Biochemist: The target is a general secretion pathway GspH domain-containing protein from Oceanospirillaceae.

Target sequence: MSLVVMGILFTGGYTALRNYTPNEDVRLMAHQLQSSLLMTRSEAVKRNEDVFMIPSTEGYTGGWAISSNENRSFEDCIDSSPEDDCLYVFQNDRPVKLSGLSGDVKYNRQGRIPLTTSDIEIVICDKDESSYVTKRTIQVSSNGFPKIISEGNCEP

Starting minibinder: DISKEELKESAEDFKTTLEITLEMYKQNIKKNGSKDKEKEYFIEIIYDIFMIQLELIIELAEKNGNYEKAYEAIEEIKEIFLEVIEKI

Predicted complex (target, then binder):
């Protein structure tokens, strides 16, 4: 682990220990989702097979699991015997709300999302949808790259 | 125009995504035990993050019509990217 990598890890640890404003909660969740989508994509390419991001029963607001098994549930990866195909799990404990997508995200072995329609959009706002909070939107095109769009405010 | 604050926010965004990604792979390195293959995997993800952030800076520059400030932002994230790659 290089000094730069250790420095990045150290900064991230300090950030995780602080209380956040609603704006920071939304910002950090957007980056968490972006990194998770990139991991799902990279695992699919690395394994030369489909890999799935699977939302909790409360949707993406509750968190997600990353698995090479399409039949795995989020609950299987958090509360059951750990299976080797539960590659990563994220449980959300921040007061944020994610909307716009209810199903799995599938990446194929080329790192693409085999969509038949428009791009995936996931909107991230604070739980109360406060007008002073910047809305963050994750857009994923068929090429599989998630972008964070920071436009508008969280308003009902 | 891209201001100094937007330039700083772009570098902070890049750093934030890198930090989160490293946390995700710290657990995988401990679980799998093969550091050389995990380094190749991590480099590919860092490159993807860099390309995504670069595209966002260019889109912002096009929106504001100020490519000079966009170039400064690109140079900053490039320096961060190269520094991380060199140390891995």
């Amino acid at each position: 682990m290089s000094l730069v990598v250790m420095g990045i890890l150290f900064t991230g640890g300090y950030t995780a220990l602080r209380n956040y404003t609603p704006n920071e909660d939304v910002r950090l969740m957007a980056h968490q989702l972006q990194s998770s989508l990139l991991m799902t994509r990279s695992e699919a390419v690395k394994r030369n097979e489909d890999v799935f991001m699977i939302p909790s029963t409360e949707g993406y607001t509750g968190g997600w699991a990353i698995s090479s098994n399409e039949n795995r549930s989020f609950e299987d990866c958090i509360d059951s015997s750990p299976e080797d195909d539960c590659l990563y799990v994220f449980q959300n404990d921040r007061p944020v709300k994610l909307s716009g997508l209810s199903g799995d995200v599938k990446y194929n072995r080329q790192g693409r999302i085999p969509l038949t329609t428009s791009d995936i959009e996931i909107v991230i706002c604070d739980k109360d949808e406060s007008s002073y909070v910047t809305k963050r939107t994750i857009q994923v095109s068929s090429n599989g790259f998630p972008k964070i769009i920071s436009e508008g405010n969280c308003e009902p | 125009d891209i201001s100094k604050e937007e330039l700083k926010e772009s570098a902070e965004d890049f750093k934030t995504t890198l930090e989160i990604t490293l946390e995700m792979y710290k657990q995988n390195i401990k679980k799998n035990g093969s550091k050389d293959k995990e380094k190749e995997y991590f480099i590919e993800i860092i490159y993807d993050i860099f390309m995504i952030q670069l595209e966002l800076i260019i889109e912002l520059a096009e929106k504001n019509g100020n490519y000079e400030k966009a170039y400064e932002a690109i140079e900053e994230i490039k320096e961060i990217f190269l520094e991380v790659i060199e140390k891995i």

Structural biologist: Every structure and binding outcome here is computed rather than measured.

Biochemist: What is the impact of Y41V, in the binder's helix 2, on binding strength?

Structural biologist: Predicted strength increases greatly, making this the current lead. The tyrosine lies against target S42, E43 and K46, hydrogen-bonding to E43. Valine keeps touching E43 and K46 and makes a backbone hydrogen bond to S42. Binder F42 and I45 also reach target M39 and L38, respectively, so the smaller side chain may let the helix settle better.

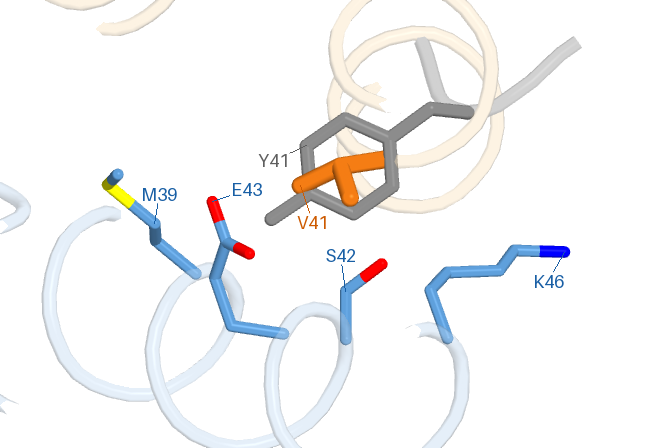
Y41V beside target M39, S42, E43 and K46, with the old side chain gray, the new one orange and target residues blue. Here and below, any dashes link polar atoms that lie close in one sampled model; only those that persist from model to model count as bonds in the text.

Biochemist: With K37E+E38D+E44K+I80A, does the binder become less sticky?

Structural biologist: Yes, far less in the prediction. The helix 2 substitutions remove like-charge pairings with target R47 and E43, but also binder E44's salt bridge to target K46. None of the four new residues makes steady contact, the pose shifts, and binder V41 loses its hold. The charge reversal at 44 is a suspect, but is not tested alone.

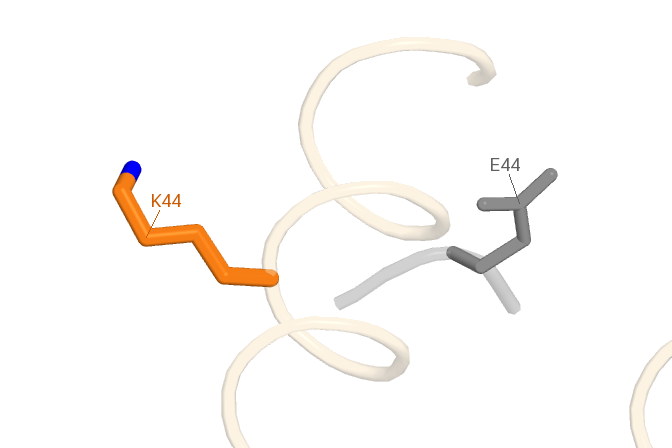
E44K, with the old binder laid onto the new pose and no target residue close enough to draw.

Biochemist: How would I20V+T21F+I45V+E83Q change the interaction?

Structural biologist: It is predicted to weaken it greatly. In helix 1, V20 still touches target H31 and Q32, but phenylalanine lacks T21's hydroxyl and loses the hydrogen bond to target S35. In helix 2, the shorter V45 loses target M39. These losses may outweigh Q83's new hydrogen bond to target S2.

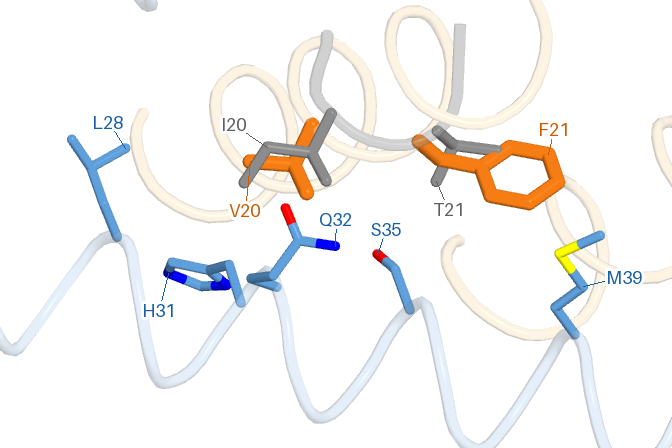
I20V+T21F near target L28, H31, Q32, S35 and M39.

Biochemist: Is V84L, in helix 3, worth pursuing?

Structural biologist: Not for binding, which is predicted to stay about the same. Valine has no steady contact, while leucine reaches the target's hydrophobic V5 and L9. That brings no clear benefit, so valine stays.

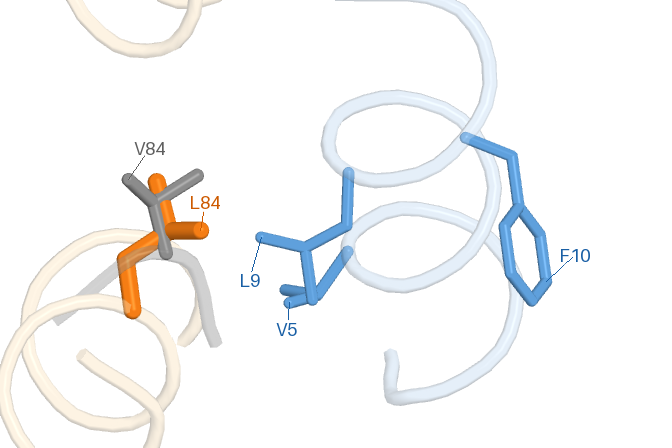
V84L near target V5, L9 and F10.

Biochemist: Would L18V+I20N+Q27F+E38R hurt the binder's grip?

Structural biologist: Yes, modelled binding weakens sharply. In helix 1, position 18 makes no steady contact either way, F27 adds target V89 to its Y88 contact, and polar N20 loses isoleucine's packing against target H31. In helix 2, R38 pairs with target E43 but sits near the like-charged R47. Losing hydrophobic contact at 20 is one plausible cause.

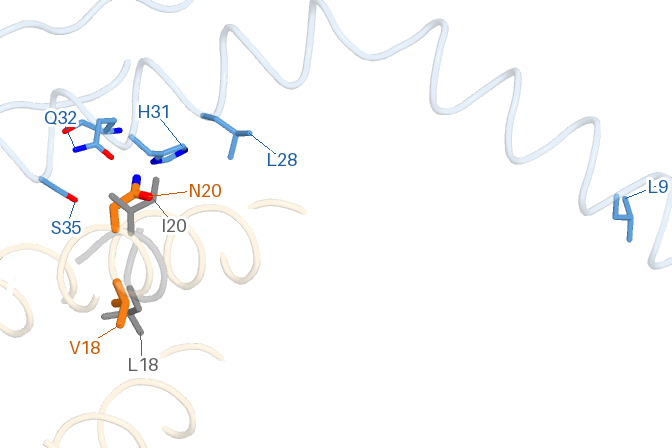
I20N+L18V near target L9, L28, H31, Q32 and S35.

Biochemist: So if I introduce I52L in helix 2, does binding go down?

Structural biologist: No, it is expected to hold about steady. Isoleucine rests against target F145, whereas leucine only grazes Q34, L38 and P146. The current lead keeps isoleucine.

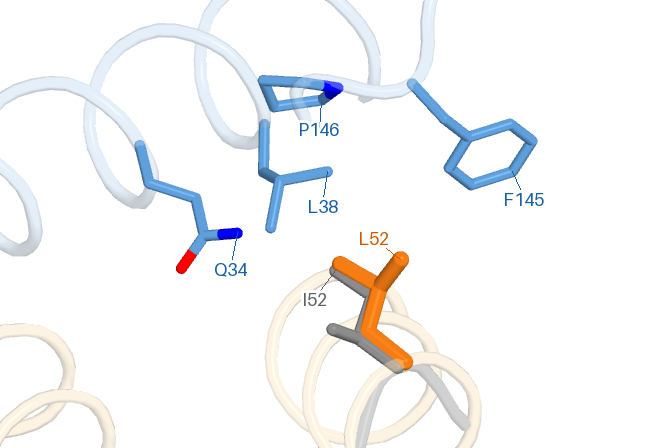
I52L near target Q34, L38, F145 and P146.

Biochemist: What does T16I+N28S+K37D+I49S do to binding strength?

Structural biologist: Predicted strength clearly increases, and all four carry forward in the current lead. In helix 1, I16 gives up threonine's hydrogen bond to target R27 but packs against Y14 as well as R27 and H31, while S28 drops only faint contacts. In helix 2, D37 removes a positive charge near target R47, and S49 loosens contact with L38. Binder E9 also gains a salt bridge to R27. Broader packing and less repulsion may help, but no substitution can be credited individually.

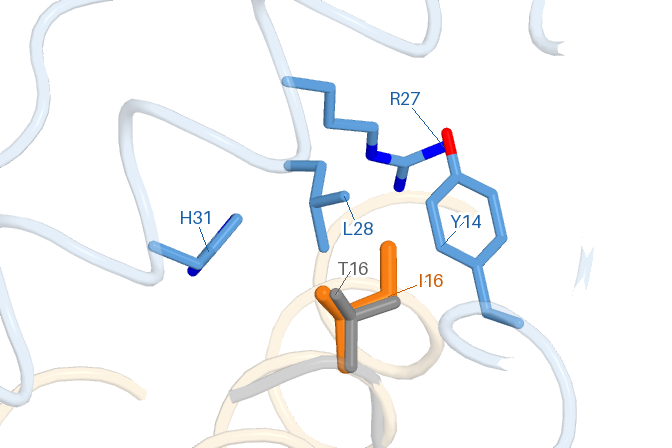
T16I near target Y14, R27, L28 and H31.

Biochemist: Does I52L make this new lead less sticky?

Structural biologist: No, it is predicted to be about equally sticky. Leucine keeps target L38 and trades F145 for P146. Either hydrophobic shape seems acceptable, and isoleucine stays.

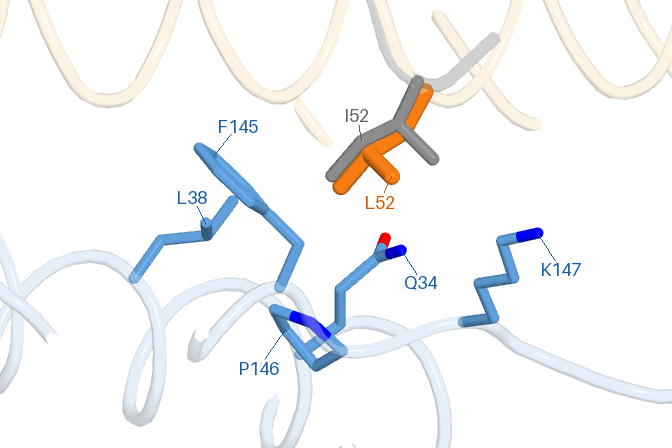
I52L near target Q34, L38, F145, P146 and K147.

Biochemist: How would E9D+E19A+S28L+D48Y affect the interaction?

Structural biologist: It would greatly weaken the computed interaction. In helix 1, the shorter D9 loses the salt bridge to target R27, and A19 loses glutamate's hydrogen bonds to the backbone of target Y14 and T15. In helix 2, Y48 keeps its packing but forfeits the salt bridge to target R41. L28 gains target M39, probably too little to offset those polar losses.

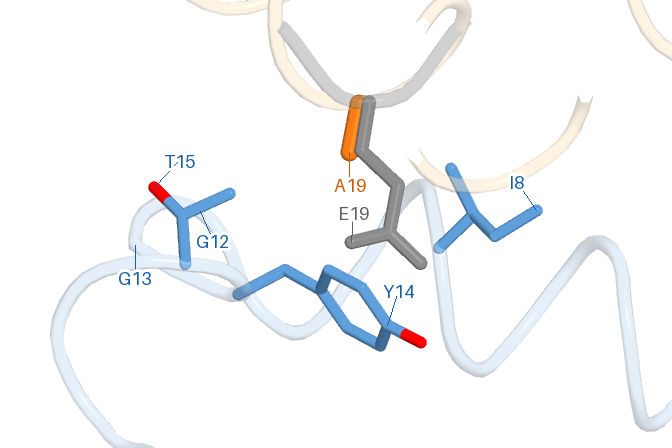
E19A near target I8, G12, G13, Y14 and T15.

Biochemist: Is Q27R, in helix 1, worth taking further?

Structural biologist: Not for binding; the prediction is essentially unchanged. Glutamine just brushes target Y88 and V89, while arginine hydrogen-bonds to Y88 and the V89 backbone. The extra bonds bring no evident gain, so glutamine stays.

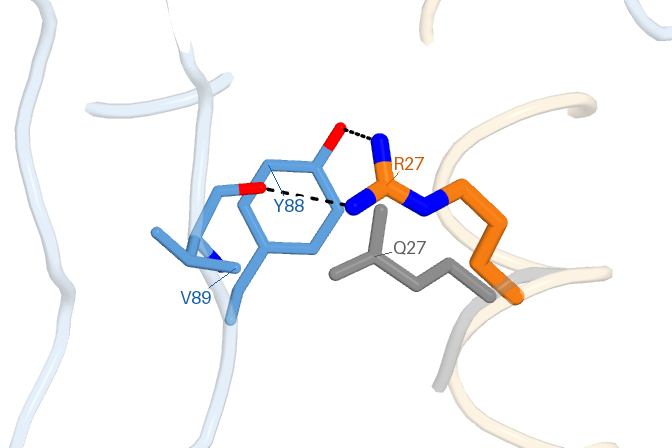
Q27R beside target Y88 and V89.

Biochemist: Would F42R, in helix 2, hurt the grip?

Structural biologist: Yes, predicted binding weakens greatly. Phenylalanine packs against target M39, whereas arginine finds no steady partner. The pose shifts, and binder K15 and I16 lose contacts with target V4, I8 and Y14. This lone substitution suggests that hydrophobic packing at 42 helps position the whole binder.

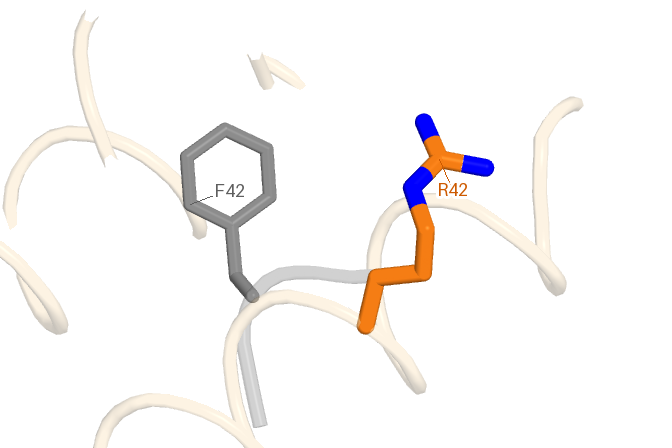
F42R, with the old binder laid onto the new pose and no target residue close enough to draw.

Biochemist: If I introduce E40I in helix 2, does binding drop?

Structural biologist: No, it holds roughly steady in the model. Glutamate forms a salt bridge with target K46 and isoleucine makes no steady contact, so that bridge appears dispensable. The current lead is unchanged.

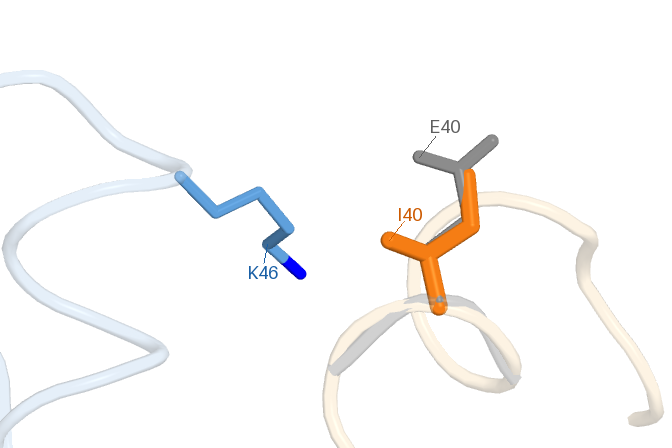
E40I beside target K46.

Biochemist: What is the impact of E9L+K31R+D37Q+E44H?

Structural biologist: Predicted strength is about the same, so none is kept. L9 loses the salt bridge to target R27, H44 loses a hydrogen bond to target S42, and Q37 drops a faint contact with K46. R31 moves its backbone partner from target E83 and C86 to C77, and packs against L87 and V89. Either these contacts matter little or the changes offset each other.

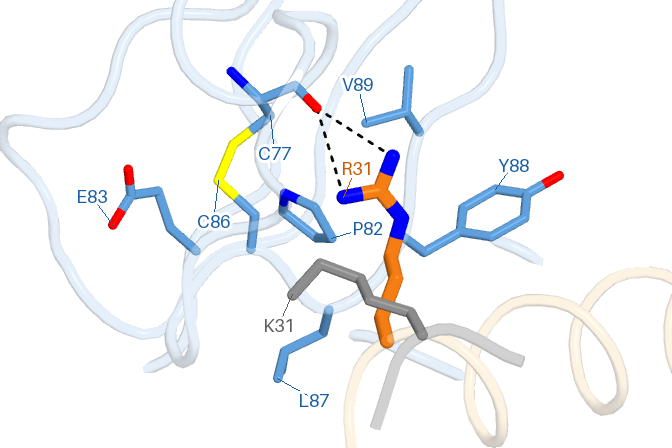
K31R near target C77, P82, E83, C86, L87, Y88 and V89.

Biochemist: Is the binder less sticky with E23Q+K26R+E38Q+E44N?

Structural biologist: No, it is predicted to be similarly sticky, and the current lead stands. In helix 1, Q23 gains a hydrogen bond to the target's G12 backbone, and R26 preserves lysine's bond to the L9 backbone. In helix 2, Q38 removes a like charge near target E43, while N44 loses the bond to S42.

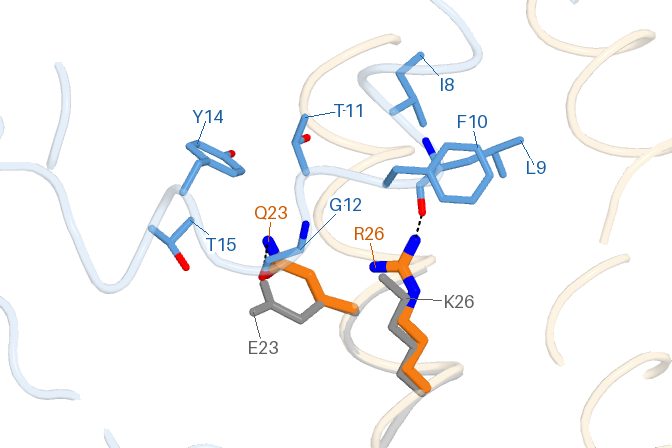
K26R+E23Q near target I8, L9, F10, T11, G12, Y14 and T15.

Biochemist: How would I16M+I20L+I80A+E83L change the interaction?

Structural biologist: Predicted binding is far weaker, and the binder cannot be placed reliably. In the current lead, I16 and I20 cover the target around Y14, L28 and H31. In helix 3, I80 packs against target V4 and V5, and E83 hydrogen-bonds to M1 and S2. Disturbing both patches may be too much, but there are no trustworthy new contacts to explain it.

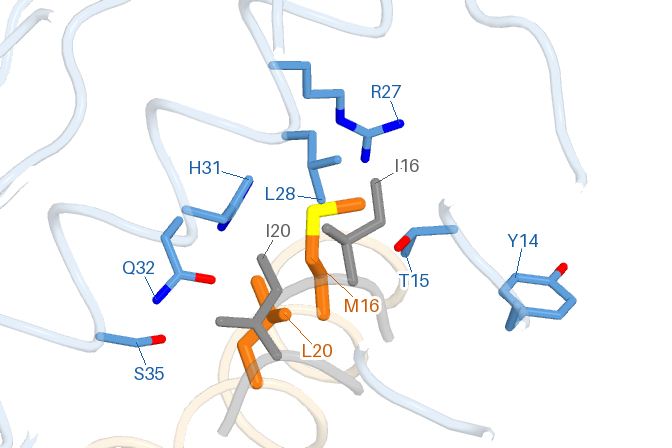
I20L+I16M near target Y14, T15, R27, L28, H31, Q32 and S35.

Biochemist: Which candidate is best overall?

Structural biologist: The one carrying T16I+N28S+K37D+Y41V+I49S. It has a confidently modelled interface and is predicted to bind far better than the start.

Final sequence: DISKEELKESAEDFKITLEITLEMYKQSIKKNGSKDDEKEVFIEIIYDSFMIQLELIIELAEKNGNYEKAYEAIEEIKEIFLEVIEKI

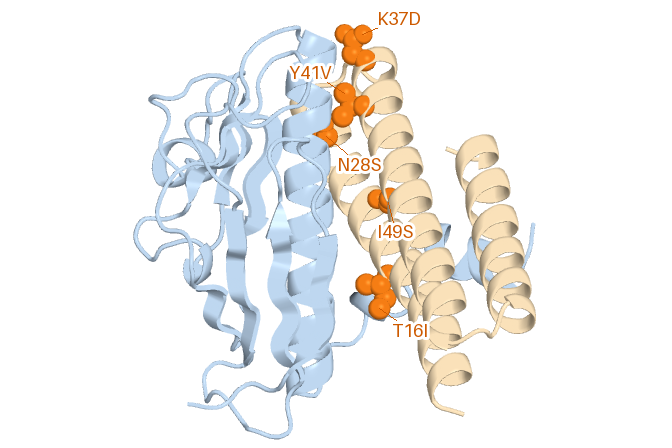
The final complex, target pale blue and binder pale orange, with side chains that differ from the start as orange spheres.

Biochemist: What does this target want from a binder?

Structural biologist: The predictions favor hydrophobic packing supported by well-placed polar bonds. The clearest evidence is in helix 2: compact valine rather than tyrosine at 41, and phenylalanine rather than arginine at 42, against target M39. Binder I45 and I52 extend that surface over target L38 and F145, with leucine tolerated at 52.

Grouped substitutions give less certain support for isoleucine at binder 16 and 20 around target H31, and at 80 against V4 and V5. They also favor keeping the hydrogen bonds from binder E19, T21 and E83, and D48's salt bridge to target R41.

Extra contacts at binder 27 or 84 bring little predicted gain, and the salt bridge at 40 seems optional. The predictions argue against bulk at 41, a positive charge at 42, and stripping several polar bonds at once.